Target, the bacterial large ribosomal subunit protein uL24: MKKFKKGDIVLVTAGKDKGKIGEITKVLPKSDAVVVKGANMYKKHVKPTQNTEGGMVSRERPLSTGKISHVQDGKQLRFAQRKKL

Starting nanobody, numbered sequentially along the chain: DVQLVESGGGLVNPGGSLRLSCAASGRTSSSNLMGWFRQAPGKEREFVVAIYGETFRYDAVSLEGRFTISRDNAKNTVYLQINSLRPEDTAVYYCASAEVRGLVDMRKVSDYDYWGQGTLVTVSS

All structures and binding outcomes here were computationally predicted, and none was measured.

## Variant 1

S31R/Y58F was superior to the starting design by the score and became the incumbent. In CDR1, Ser31 had made no consistent contact, whereas the longer, positively charged arginine formed a salt bridge with target Glu23. In CDR2, Phe58 lay against target Leu77, Arg82 and Leu85, just as the tyrosine had. The salt bridge was the more visible gain, but the two mutations were not separated.

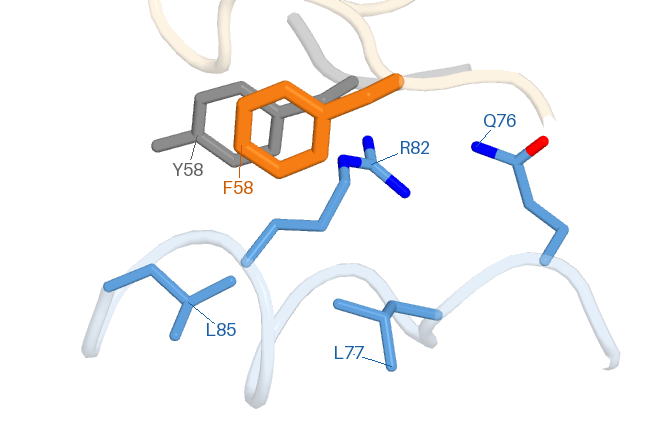
Y58F is shown with the old side chain in gray, the new one in orange, and target Gln76, Leu77, Arg82 and Leu85 in blue. Each close-up shows one of several predicted models, with close polar atoms joined by dashes; the description keeps to bonds found in a majority of the models.

## Variant 2

R31S/F58Y/G102E/R107E was predicted to destabilize the complex. The bridge to target Glu23 disappeared, and Tyr58 had no steady partner. In CDR3, Glu102 gained packing against target Lys37, but Glu107 lost the arginine's hydrogen bonds to the backbone of target Lys18 and Leu85. Although the target is rich in basic residues, neither new glutamate formed a salt bridge.

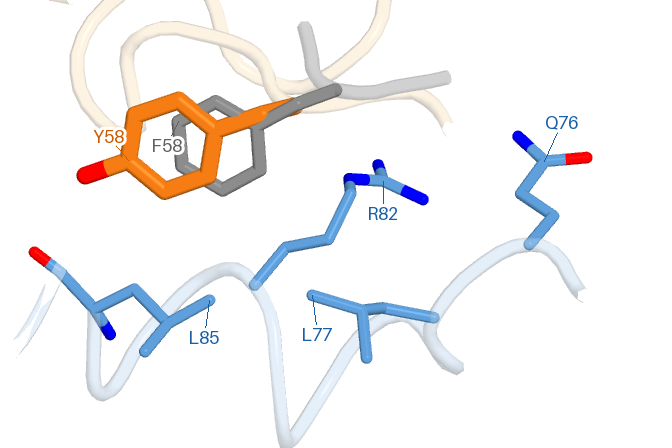
F58Y is shown near target Leu77, Arg82 and Leu85.

## Variant 3

R57L/F58Y/G102P/L103Q was predicted to be severely damaging. The variant could not be placed on the target with confidence, so only the old contacts offered clues. Binder Leu103 had nestled among target Asp17, Lys20, Gly38 and Ala39 while pairing its backbone with Lys37. A polar glutamine there, beside a conformationally restricted proline, may have unsettled CDR3, though the two CDR2 mutations could also have contributed.

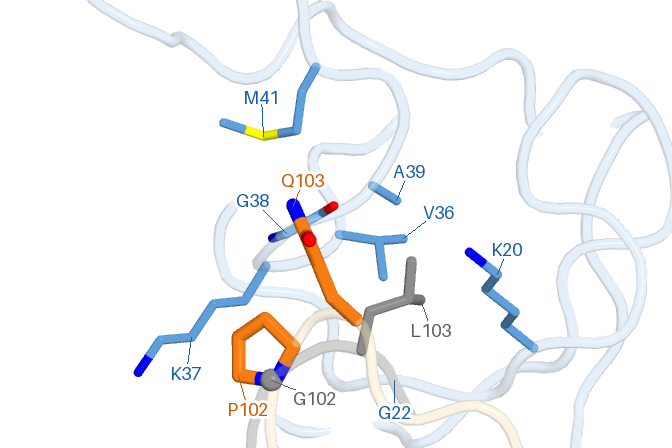
L103Q and G102P are laid onto the earlier design's pose near target Lys20, Lys37, Gly38 and Ala39.

## Variant 4

F56L/V104I was inferior to the incumbent by the score. In CDR2, the smaller Leu56 still touched target Val71 but traded Leu11 for Lys75. Ile104 preserved the backbone hydrogen bond to target Ile21, which needs no particular side chain. Binder Phe58 and Asp59 both lost hold of target Arg82, and new backbone bonds to target Leu77 and Gln81 apparently did not compensate.

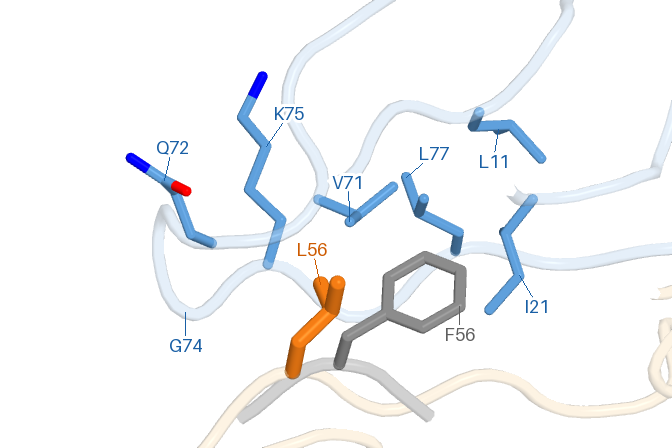
F56L is shown near target Leu11, Val71 and Lys75.

## Variant 5

The combination F56W/F58T/D59N/L103S was predicted to be damaging, and the pose shifted. Trp56 added target Ile21 to its hydrophobic contacts, but Thr58 and Asn59 disengaged, giving up aromatic packing and the salt bridge to target Arg82. Ser103 hydrogen-bonded to the backbone of target Lys37 and Gly38 yet covered less surface than leucine. These losses could have masked any benefit from the tryptophan.

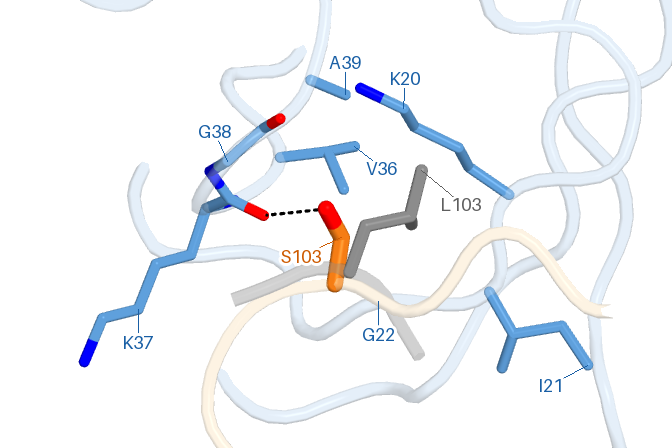
L103S is shown near target Lys20, Lys37, Gly38 and Ala39.

## Variant 6

By the score, R31G/R57S was inferior. Glycine had no side chain to reach target Glu23. In CDR2, Arg57 had only grazed target Gln76, and Ser57 now paired its backbone with target Leu77. The binder also moved, pulling Phe58 and framework Val61 off target Arg82. Losing the CDR1 salt bridge was one plausible cost.

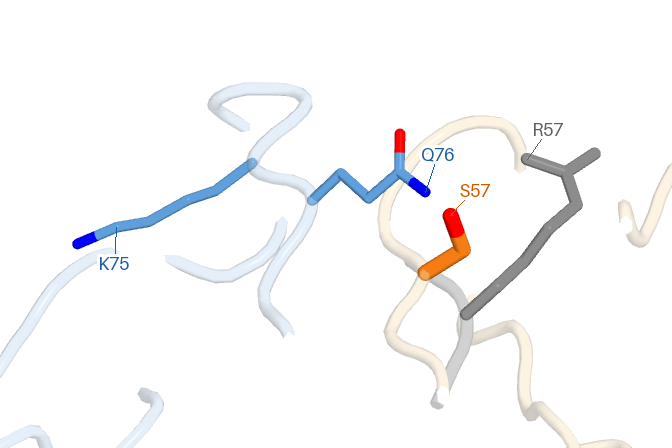
R57S is shown near target Lys75 and Gln76.

## Variant 7

L33M/D59G was predicted to destabilize the complex. In CDR1, Leu33 had rested on target Ile21, which the more flexible methionine only brushed. Gly59 could not replace the aspartate's salt bridge to target Arg82, and binder Val61 left target Phe79. Each mutation weakened a contact, so either might have been responsible.

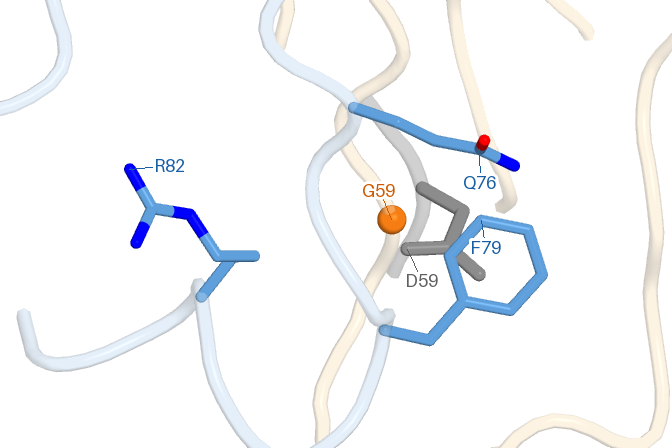
D59G is shown near target Gln76, Phe79 and Arg82.

## Variant 8

R31T/T55N/F58Y/V104I proved inferior by the score. Threonine, short and uncharged, did not engage target Glu23. Tyr58 exchanged target Leu77, Arg82 and Leu85 for Gln81 alone. The other sites changed little: CDR2 position 55 went from marginal contact to none that persisted, and Ile104 kept its backbone bond. Positions 31 and 58 were therefore the likelier causes.

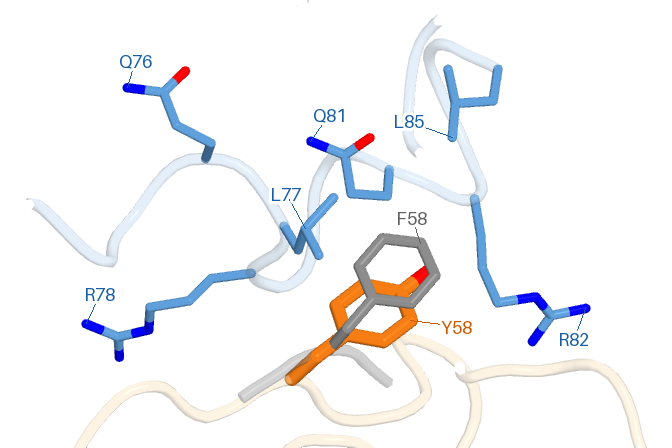
F58Y is shown near target Leu77, Gln81, Arg82 and Leu85.

## Variant 9

Y52L/F56I/D59G/V104Y was predicted to be damaging. In CDR2, Tyr52 had covered target Ile9 and Val71, whereas leucine made only glancing contacts, and Ile56 lost target Leu11. Tyr104 retained its backbone bond. In a shifted pose, Gly59 replaced its salt bridge with backbone bonds to target Leu77 and Phe79. The smaller aliphatic side chains probably covered this hydrophobic surface less well than the two rings.

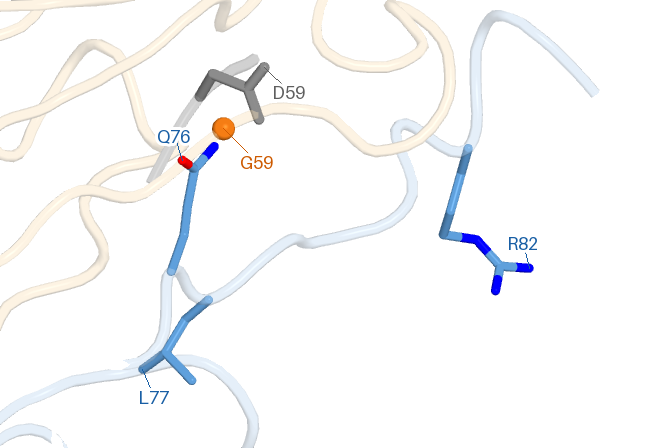
D59G is shown near target Gln76, Leu77 and Arg82.

## Variant 10

With F56V/D59R/V100F/M106R, the complex was predicted to be destabilized. Val56 held target Val71 but not Leu11, and reversing the charge at binder position 59 removed the bridge to target Arg82. In CDR3, Phe100 reached the same target residues as valine, Ile9 and Ile21, despite its bulk. Arg106 exchanged packing on target Ile21 for a hydrogen bond to the Gly19 backbone.

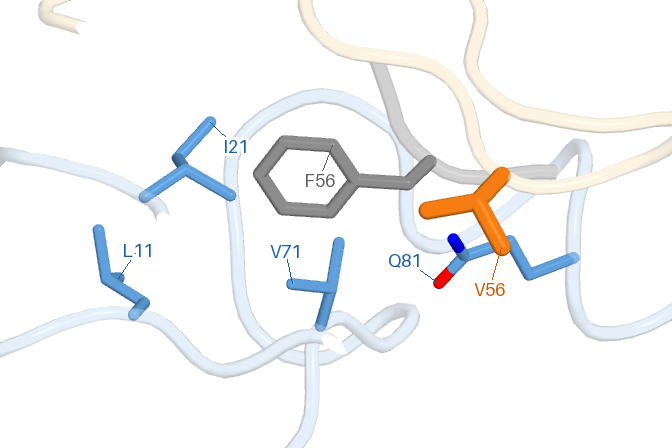
F56V is shown near target Leu11, Ile21 and Val71.

## Variant 11

F58Y/R107E was inferior by the score. Tyr58 only skimmed target Leu77 and the C-terminal loop, while Glu107 lost the arginine's backbone hydrogen bonds and its contact with target Gly19. This pair thus carried a predicted cost even with binder Arg31 intact. Tyrosine had packed well here in the starting design, so a simple hydroxyl clash seemed unlikely.

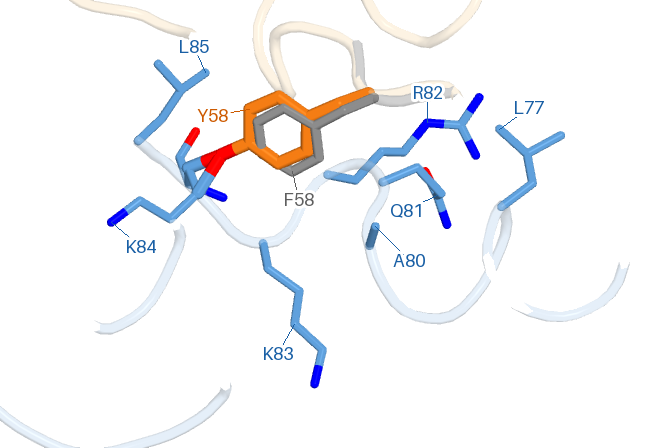
F58Y is shown near target Leu77, Gln81, Arg82, Lys83 and Lys84.

## Variant 12

Y52F/R101S/G102V/M106P was predicted to stabilize the complex, and all four mutations were carried forward. Phe52 added target Ile21 to Ile9 and Val71, consistent with a nonpolar ring suiting that patch. In CDR3, Arg101 had scarcely met target Glu23, but serine hydrogen-bonded to it and paired with its backbone. Val102 leaned against target Lys37, and Pro106 met target Phe79 where methionine had touched Ile21.

The pose shifted, bringing binder Arg31 to target Gly7 and Ile9, and binder Phe58 to target Ile21. The salt bridge between binder Asp59 and target Arg82 was lost, so it was dispensable in this arrangement. No single mutation could be credited.

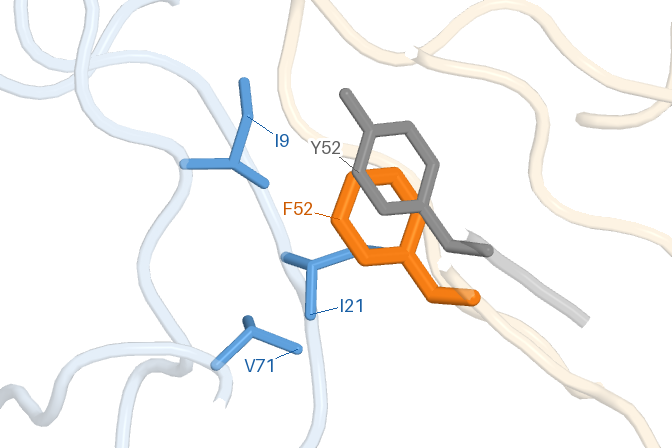
Y52F is shown near target Ile9, Ile21 and Val71.

## Variant 13

Against the new incumbent, S101R/P106N was predicted to be damaging. Arg101 lost both hydrogen bonds to target Glu23 despite its complementary charge, suggesting that fit mattered more than charge here. Polar Asn106 made only faint contact with target Phe79, where the proline ring had packed. New CDR2 contacts with target Gln76 seemingly did not make up the difference.

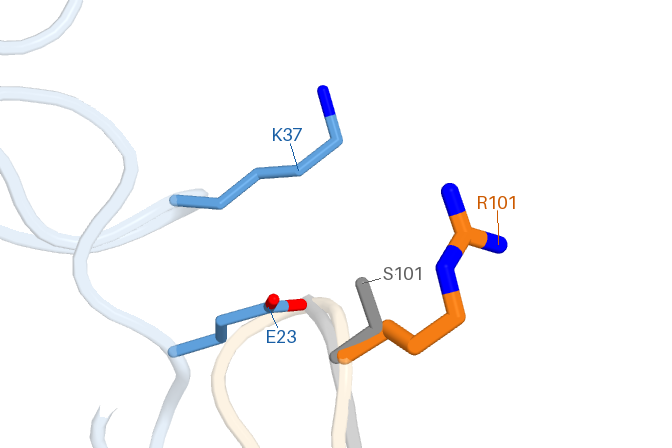
S101R is shown near target Glu23 and Lys37.

## Variant 14

N32D/F52Y/F58Y/S101Y came out inferior by the score. CDR1 position 32 remained out of contact, and Tyr52 kept the phenylalanine's partners. Tyr58, however, left target Ile21, Leu77 and Phe79 to hydrogen-bond with the Gly19 backbone. Tyr101, like arginine, failed to reproduce serine's bonds to target Glu23, perhaps because large side chains fit this site poorly.

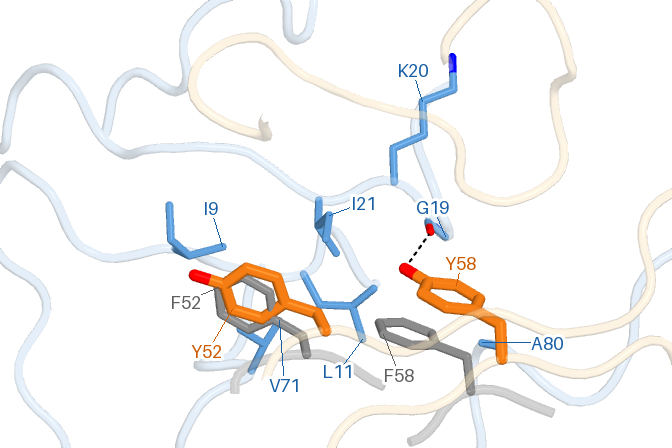
F58Y and F52Y are shown near target Ile9, Gly19, Ile21 and Val71.

## Variant 15

R57T/V102F was predicted to be tolerated, scoring about level with the incumbent, which stayed in place. Thr57 kept the backbone pairing with target Leu77 and added one with Lys75. Phe102 extended its packing from target Lys37 to Gly38. The extra contacts brought no clear gain, and both positions appeared to allow some variety.

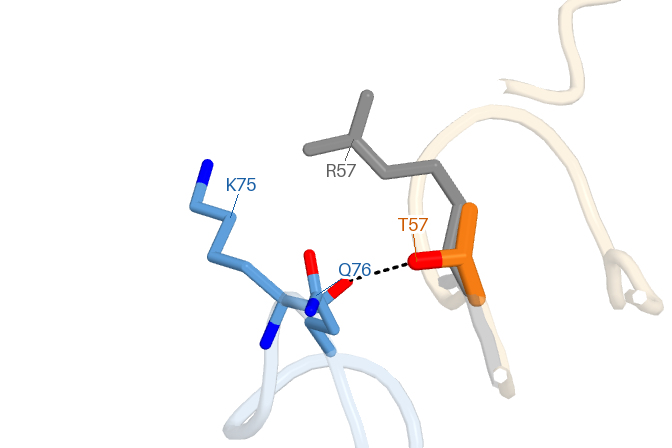
R57T is shown near target Lys75 and Gln76.

## Variant 16

R31S/E54R/F58Y/R107E was predicted to destabilize the complex. Ser31 gave up the arginine's contacts with target Gly7, Ile9 and Glu23. Tyr58 and Glu107 both lost their packing against target Phe79 and retained only marginal contacts. In CDR2, Arg54 found no lasting partner, although the glutamate it replaced had lain near target Asp73.

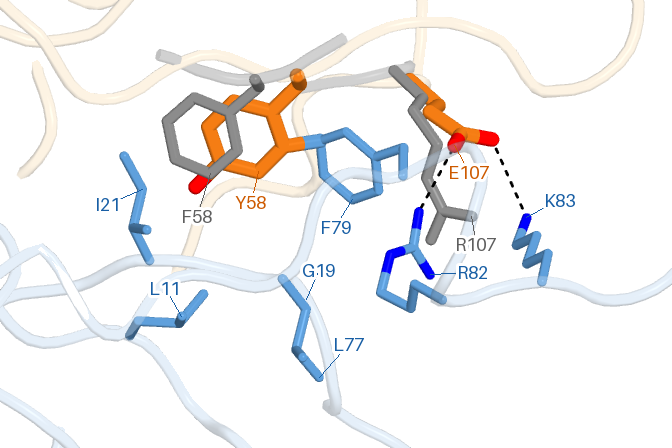
F58Y and R107E are shown near target Ile21, Leu77, Phe79 and Lys83.

## Variant 17

T55N/E99R was predicted to be advantageous and became the incumbent. Asn55 only brushed target Lys75, and CDR3 position 99 had no steady contact before or after, so local contacts did not explain the gain. Elsewhere, framework Glu44 and Glu46 formed salt bridges with target Lys83 and Arg82, respectively, although binder Arg38 came close to the like-charged Arg82. The effect may have been indirect.

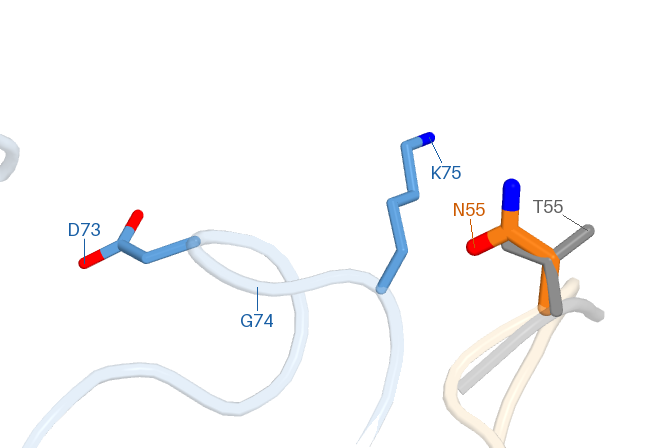
T55N is shown near target Asp73, Gly74 and Lys75.

## The resulting design

The best design carried S31R/Y52F/T55N/Y58F/E99R/R101S/G102V/M106P. It was far superior to the start by the score, with a confidently predicted interface.

Its sequence: DVQLVESGGGLVNPGGSLRLSCAASGRTSSRNLMGWFRQAPGKEREFVVAIFGENFRFDAVSLEGRFTISRDNAKNTVYLQINSLRPEDTAVYYCASARVSVLVDPRKVSDYDYWGQGTLVTVSS

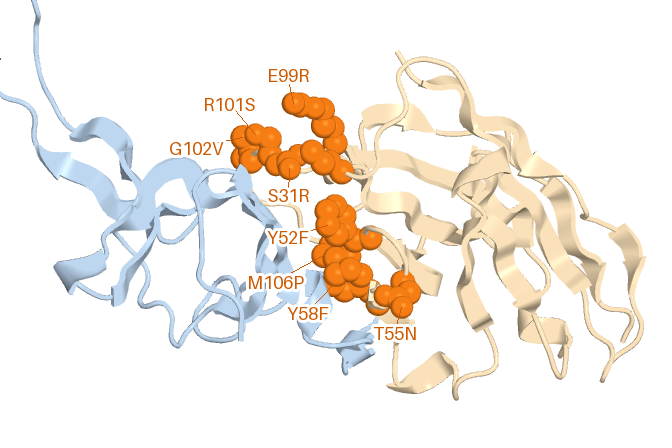
The whole final complex is shown with the target in pale blue, the binder in pale orange and the side chains that differ from the start as orange spheres.

## What the predictions favor

The predictions favor nonpolar cover for target Ile9, Ile21, Val71, Leu77 and Phe79. Phenylalanines at binder positions 52, 56 and 58 supplied much of it, supported by Leu33, Val100 and Pro106. At target Glu23, they favor a long, positive side chain from position 31 and a small hydrogen-bonding one from position 101.

Backbone pairing also carried the modelled interface. Binder residues 101, 103 and 104 met target Glu23, Lys37 and Ile21, with the hydrophobic Leu103 side chain tucked alongside, while binder residues 57, 59 and 61 ran along target Lys75 to Phe79. Acidic residues suited the basic C-terminal stretch: binder Asp59, Glu46 and Glu44 ended up paired with target Arg78, Arg82 and Lys83, respectively.

On the binder, the predictions argue against short side chains at 31, aliphatic replacements at 52 and 56, tyrosine at 58, removing the acid at 59, large residues at 101, polar ones at 103 or 106, and glutamate at 107. Every one of these was tried in combination with other mutations, so each remains an inference.